The target is the DNA polymerase beta domain protein region from Bacteria.

Target sequence: MLTQEQILSLLRRNKAYLCHEYGVKTIGIFGSYAKGCATEESDVDVLVEFERPIGFRFVEFAEYLEKLLGRHVDVLTPAGVQGIRMAAVAMDIAGSVVCV

Starting nanobody binder, numbered sequentially along the chain: QVQLVESGGGLVQAGGSLRLSCAASGRTFSISEMGWFRQAPGKERESVAAIEVSDGTTHYADSVKGRFTISRDNSKNTVYLQMNSLKPEDTAVYYCAALDEGPDYLYKLKVYWGQGTQVTVSS

The two are predicted to dock like this:
């Protein structure tokens, strides 16, 4: 089972690729892994801001993250038009977003 | 909850044509893109064509450009894939897909899939 630190390390090491290949602007984790209460059955919750809408390349993006992290990944994004507002609200609500 | 129902698959001779349909129902108001994927036996599922709901922008895999055309009927939440000049290599199960961005202030990206329709192109 991966730890929070191992997940963050994997994302950090791959951030340049994610930015270049998928247009990732920012990426962080939230939920149980970010709060330190994950179990072996917990999904990894990621918050991703894209430079442009990812479209159906989301399928390959999600598969890449799942192969990288070895478990199911749920992806949230800010609303396309209001990214800054939604990112701030996400951080307020989650209270636990850990960015890389 | 979004349900996708495909139709129009079948057996066709090489060089022939088929038209696939996919009707979306349920909570479709947050669907941002619809499209088609295909999976041949022993191969990974691949994107074929997609259409953006907001402005109708289309995308195609290189292997189908010039032969396949995706279109959408906004009034019926239905997308179509017109497949012309079919080749044996186009033989696959074709899946309709819908990208849902969700109605919340934080959008959970999710893809809904149909059950698939078989397309078989004989030589």
């Amino acid at each position: 089972m991966l730890t929070q630190e191992q997940i963050l390390s994997l994302l950090r090491r791959n951030k340049a690729y994610l930015c270049h290949e998928y247009g990732v602007k920012t990426i962080g984790i939230f939920g149980s892994y970010a709060k330190g209460c994950a179990t072996e059955e917990s999904d990894v919750d990621v918050l991703v801001e894209f430079e442009r809408p990812i479209g159906f390349r989301f399928v390959e993006f999600a598969e890449y993250l799942e192969k990288l992290l070895g478990r199911h990944v749920d992806v949230l994004t800010p609303a396309g038009v209001q990214g800054i507002r939604m990112a701030a609200v996400a951080m307020d609500i989650a209270g636990s977003v850990v960015c890389v | 909850q979004v349900q996708l129902v495909e139709s129009g698959g079948g057996l066709v001779q090489a060089g022939g044509s088929l038209r696939l349909s996919c009707a979306a129902s349920g909570r479709t108001f947050s669907i941002s893109e619809m499209g088609w994927f295909r999976q041949a036996p022993g191969k990974e599922r691949e994107s074929v064509a997609a259409i953006e709901v907001s402005d109708g922008t289309t995308h195609y895999a290189d292997s189908v450009k010039g032969r396949f055309t995706i279109s959408r009927d906004n009034s019926k939440n239905t997308v179509y894939l017109q497949m012309n000049s079919l080749k044996p290599e186009d033989t696959a199960v074709y899946y309709c897909a819908a990208l849902d961005e969700g109605p919340d202030y934080l959008y959970k990206l999710k893809v809904y899939w149909g059950q698939g329709t078989q397309v078989t192109v004989s030589s």

Every structure and effect on binding here comes from a prediction model, so each is presumably a reasonable guess, but none is a measurement.

As a result of E33M/Y105P/K108R/L109R, predicted affinity decreases. In the starting binder, Glu33 of CDR1 rests against the target's Phe56. In CDR3, Tyr105 meets target Met86 and Val89, Lys108 forms a salt bridge with target Asp74, and Leu109 lies against target Phe58 and Thr77. The altered binder cannot be placed reliably, so no single swap can be blamed. The starting sequence remains the working design.

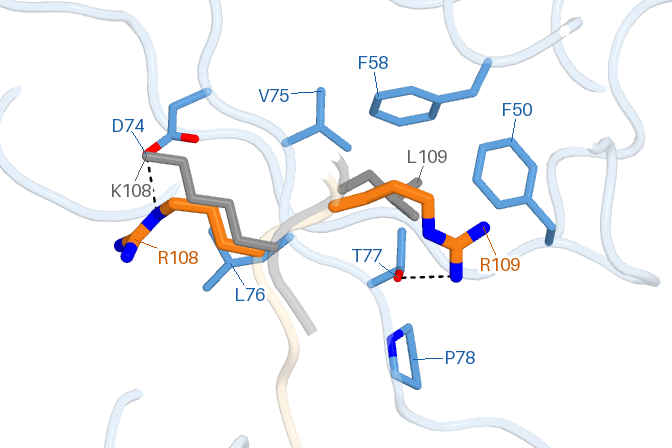
L109R and K108R near target Phe58, Asp74 and Leu76, with old side chains gray, new ones orange and target residues blue. The close-ups each come from a single predicted structure, whose polar contacts are dashed; the text goes by what most predictions agree on, which may be fewer bonds.

Versus the working design, A50Y/A97Y/D104G/L109F is predicted to bind far worse. The binder's Ala50 in CDR2 and Ala97 in CDR3 both touch the target's Phe56, while its Asp104 has no lasting partner. No dependable complex emerges. Tyrosines in place of those alanines may crowd out the target's ring, though the other swaps could also contribute.

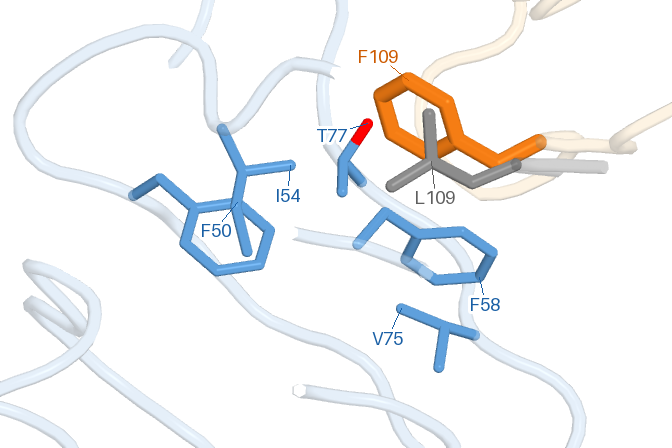
L109F laid onto the earlier pose, near target Phe50, Phe58 and Thr77.

Should the binder carry L109R alone, its predicted affinity will fall sharply. Leu109 sets a nonpolar side chain against the target's Phe58 and Thr77 while its backbone hydrogen-bonds to that of target Val75. With arginine, the binding arrangement becomes uncertain. A charged group is costly to bury, which probably makes it a poor match for this largely hydrophobic spot.

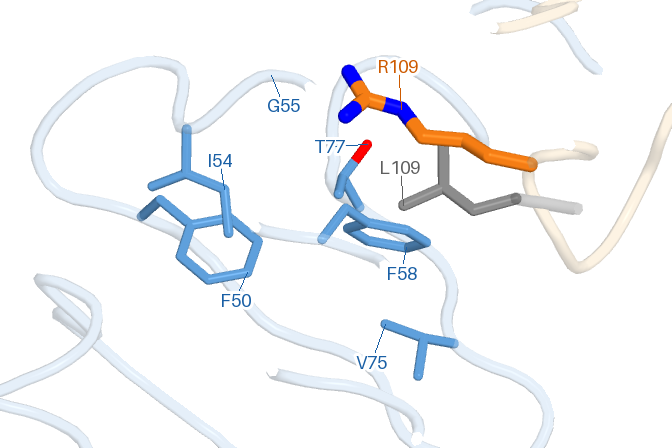
L109R beside target Phe58, Val75 and Thr77.

As a result of E33S, computed affinity drops steeply. The binder's Glu33 leans on the target's Phe56, and with serine the model finds no convincing placement. Serine is shorter and uncharged, so lost reach or lost charge could be responsible, and this design cannot separate them.

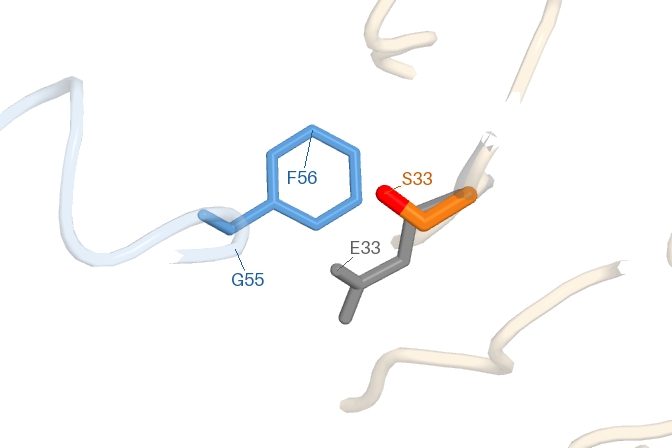
E33S laid onto the earlier pose, beside target Gly55 and Phe56.

Versus the working design, Y107I is expected to bind about equally well. Tyr107 in CDR3 contacts the target's Ala79 and shares a backbone hydrogen bond with target Thr77. Isoleucine only grazes target Leu76 and Thr77. Since so little changes in the outcome, the aromatic ring seems dispensable. With no gain, the swap is not kept.

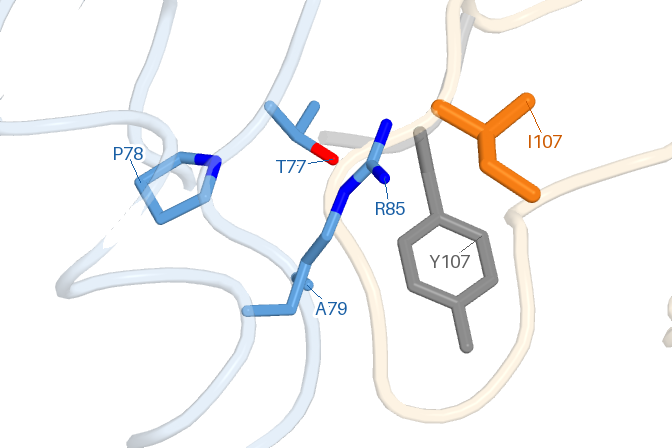
Y107I near target Thr77, Pro78 and Ala79.

Should the binder carry V111P, its modelled affinity will fall a long way. Val111 in CDR3 nestles among the target's Phe56, Phe58 and Val59, and the proline version has no well-defined pose. Proline lacks an amide hydrogen and restricts the backbone, so it may distort the end of the loop as well as disturb these hydrophobic contacts.

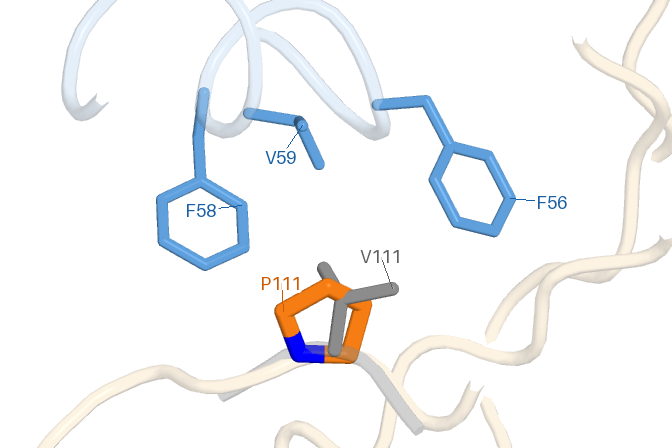
V111P beside target Phe56, Phe58 and Val59.

As a result of G35N/L99V, predicted affinity decreases. The binder's Gly35 in CDR1 brushes the target's Phe56, whereas Asn35 brushes Val59. Leu99 in CDR3 spans target Gly55, Phe56 and Phe58, but the shorter valine reaches only Phe58.

The whole binder also shifts. Target Phe56 leaves the binder's Phe37 and Ala97 for its Glu52 and His59, while binder Tyr107 loses target Ala79 and binder Lys108 picks up target Phe30. Together, the swaps appear to push Phe56 into a less favorable seat.

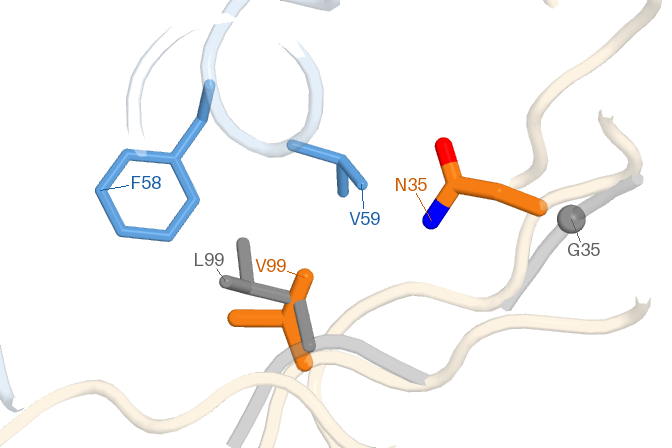
L99V and G35N near target Phe58 and Val59, with the old binder laid onto the new pose.

Versus the working design, A50Q/Y105L/Y107H/L109F is predicted to bind much worse. The swaps replace binder residues that meet the target's Phe56 (Ala50), Met86 and Val89 (Tyr105), Ala79 (Tyr107) and Phe58 (Leu109). The resulting complex is too uncertain to read. Like the earlier design with A50Y, this one enlarges position 50 and puts a ring at 109, so either could be a shared cause.

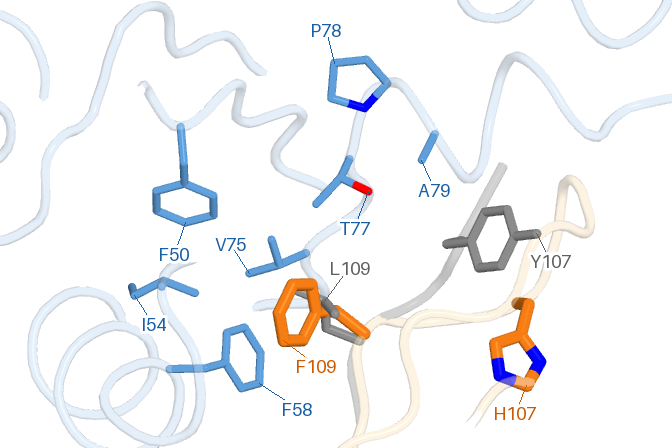
L109F and Y107H near target Phe58, Thr77 and Ala79.

Should the binder carry Y107N, its expected affinity will hold roughly steady. Tyrosine's contact with the target's Ala79 gives way to a contact with Gly80, and asparagine also hydrogen-bonds to target Thr77. Aromatic, branched and small polar side chains fare alike here, suggesting that side-chain chemistry matters little at 107. The working design is still the starting sequence.

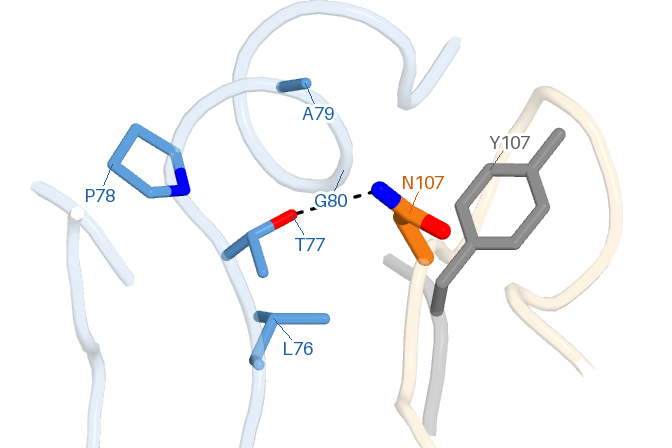
Y107N near target Thr77, Ala79 and Gly80.

As a result of E33D/L109M, predicted affinity increases, and this becomes the working design. The binder's Asp33 still touches the target's Phe56. Its Met109 keeps leucine's contacts with target Phe58 and Thr77, along with the backbone bond to Val75, while its Tyr107 loses target Ala79. These contacts do not explain the gain. Both swaps conserve chemistry, and a shorter acid or a more pliable hydrophobic chain may simply fit better.

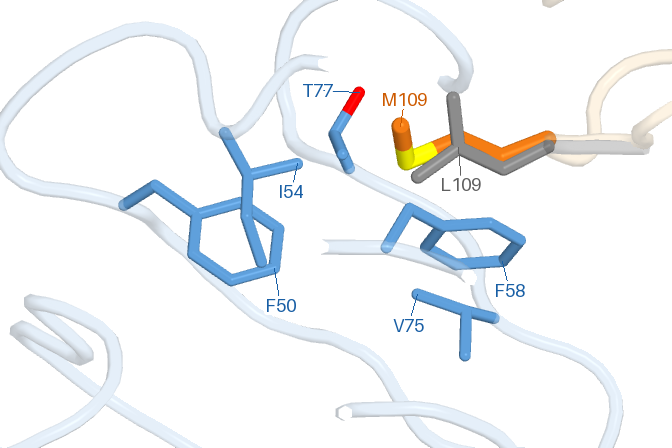
L109M among target Phe50, Phe58, Val75 and Thr77.

Versus the new working design, A50F/P103Y/M109V/V111I is computed to bind far worse. Before the swaps, the binder's Ala50 adjoins the target's Phe56, Pro103 in CDR3 touches target Gly83, and Met109 and Val111 both meet target Phe58. Afterward there is no trustworthy pose. Extra bulk at 50 is again a suspect, and valine may be too short at 109, but neither is tested alone.

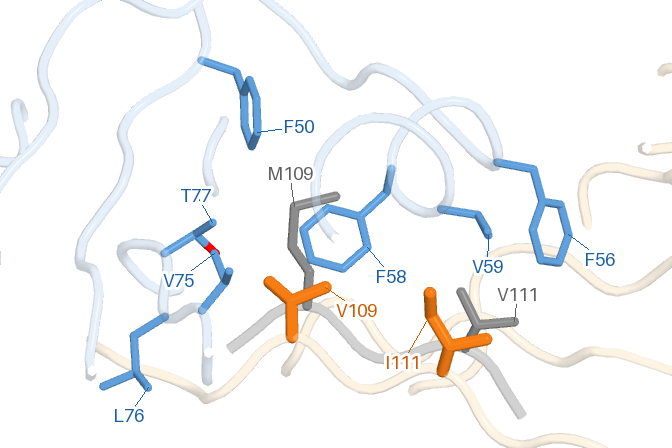
M109V and V111I near target Phe58, Val59 and Thr77.

Should the binder carry G35R/A97I/A98V/P103S, its predicted affinity will fall substantially. The binder's Ala97 touches the target's Phe56, Gly35 and Ala98 lie at the ring's fringe, and Pro103 meets target Gly83. The model cannot settle on a complex. Enlarging the small residues around Phe56 plausibly fills the space that the ring needs.

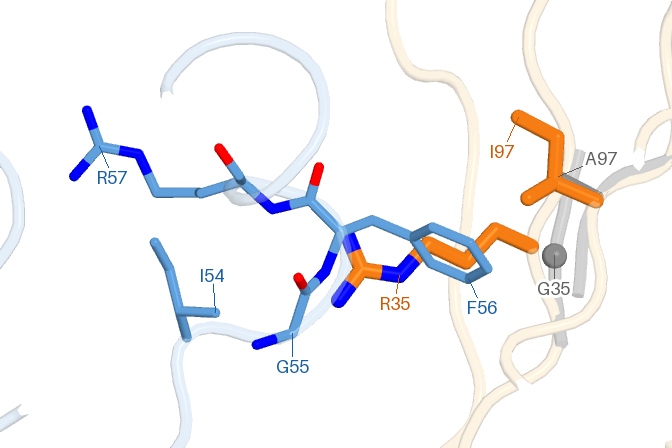
G35R and A97I laid onto the earlier pose, near target Gly55, Phe56 and Arg57.

As a result of Y107P, modelled affinity increases, and the swap joins the working design. The binder's Tyr107, by now lying against the target's Leu76 and Ile84, gives way to a proline that contacts target Thr77 and Pro78. It also makes a backbone hydrogen bond with Thr77, which proline can do only through its carbonyl. Since isoleucine and asparagine make little difference here, the benefit may come from holding the loop in a suitable shape.

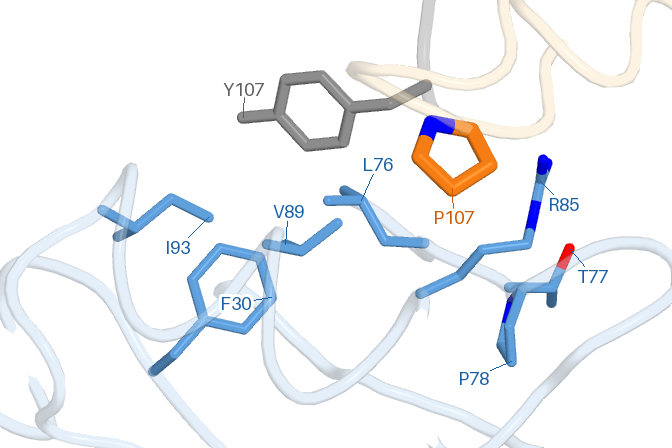
Y107P near target Leu76, Thr77 and Pro78.

Versus the working design, E52R/P103S/D104P/K110T is predicted to bind better, and all four swaps are carried forward. In CDR2, Arg52 skims the target's Pro53, where glutamate had no stable partner. In CDR3, position 103 has no steady contact before or after, Pro104 lies against target Arg85 as aspartate did, and Thr110 gives up lysine's slight touch on target Phe58. The binder's Pro107 gains target Leu76. Such modest changes leave the cause open, although moving a proline from 103 to 104 might help shape the loop.

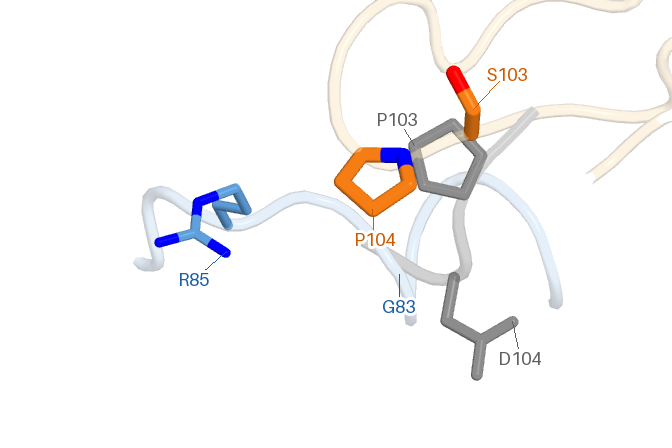
D104P and P103S near target Gly83 and Arg85, with the old binder laid onto the new pose.

Should the binder carry D33S/P107T, its expected affinity will fall markedly. The binder's Ser33 still touches the target's Phe56. Its Pro107, now against target Leu76 and Ile84, becomes a threonine that keeps only Leu76. Losing proline's rigidity may contribute, but serine at 33 is also harmful on its own in the starting binder. Because short aspartate is well tolerated, the missing charge looks a likelier problem than length.

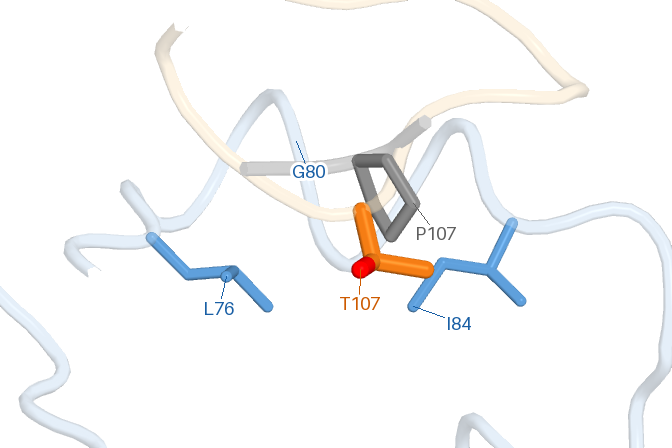
P107T near target Leu76, Gly80 and Ile84.

As a result of D33W/L99V, predicted affinity decreases. The binder's Trp33 covers the target's Gly55 as well as Phe56, and framework Phe37 gains target Glu60. Val99 keeps target Phe56 and Phe58 but loses leucine's reach to Gly55. Added contact evidently need not help. The loss may reflect the missing acid, the shorter side chain at 99, or both.

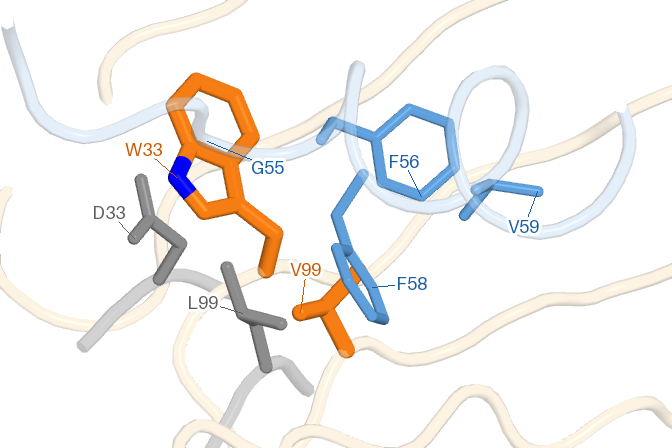
L99V and D33W near target Gly55, Phe56 and Phe58.

Versus the working design, D33E/R52E/L99M/K108R is computed to bind worse. The binder's Glu33 adds a hydrogen bond to the backbone of target Phe56, while Glu52 loses arginine's light touch on target Pro53. Met99 keeps leucine's partners, and Arg108 preserves the salt bridge to target Asp74. Elsewhere, binder Met109 gains target Val75 and binder Val111 loses target Phe58. That lost hydrophobic contact may matter, but the contacts give no clear explanation, and these swaps are dropped.

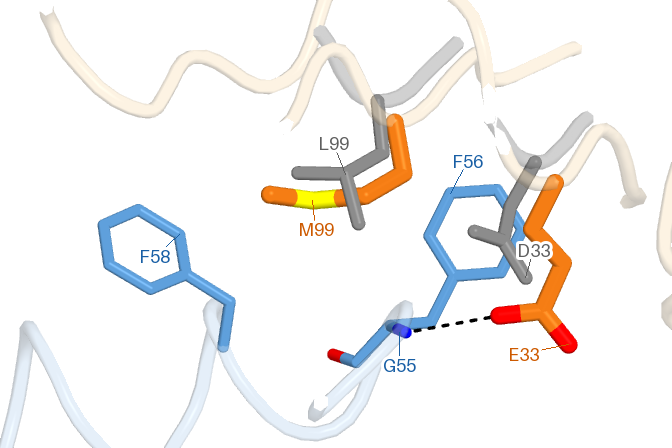
L99M and D33E near target Gly55, Phe56 and Phe58.

The best design overall carries E33D/E52R/P103S/D104P/Y107P/L109M/K110T. It is predicted to bind far better than the starting nanobody, with a confidently modelled interface.

Final sequence: QVQLVESGGGLVQAGGSLRLSCAASGRTFSISDMGWFRQAPGKERESVAAIRVSDGTTHYADSVKGRFTISRDNSKNTVYLQMNSLKPEDTAVYYCAALDEGSPYLPKMTVYWGQGTQVTVSS

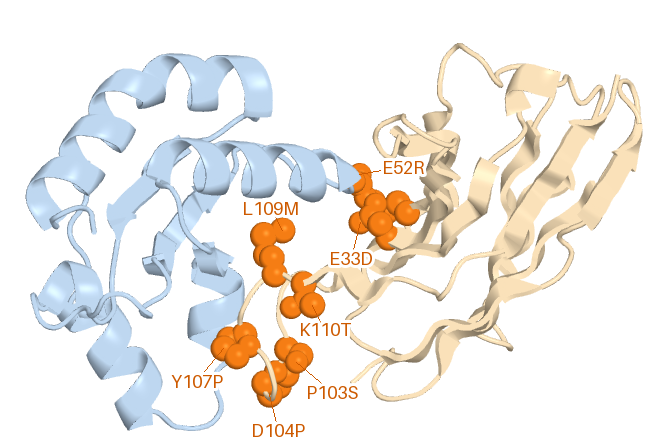
The whole final complex, with the target pale blue, the binder pale orange and side chains that differ from the start as orange spheres.

For this target, the predictions favor a hydrophobic cradle around its Phe56, Phe58 and Val59. The binder supplies it with framework Phe37 and Trp113, leucine at 99, valine at 111, and alanines at 50 and 97 that appear to leave room for Phe56. Beside that ring, position 33 does best with an acid, aspartate in the final design.

Along the target's strand from Asp74 to Leu76, the favored binder has Lys108 for the salt bridge and a flexible nonpolar residue at 109. Methionine there contacts target Phe50, Phe58 and Thr77 while its backbone pairs with Val75. Proline is favored at 107, against target Leu76 and Ile84. Pro104 meets target Arg85, though its benefit is seen only together with other swaps.

The clearest things to avoid are serine at 33, arginine at 109 and proline at 111, each a large predicted loss by itself. Larger residues at 35, 50 and 97, valine at 99, and phenylalanine or valine at 109 also look unfavorable, with less certainty because they appear only in combinations.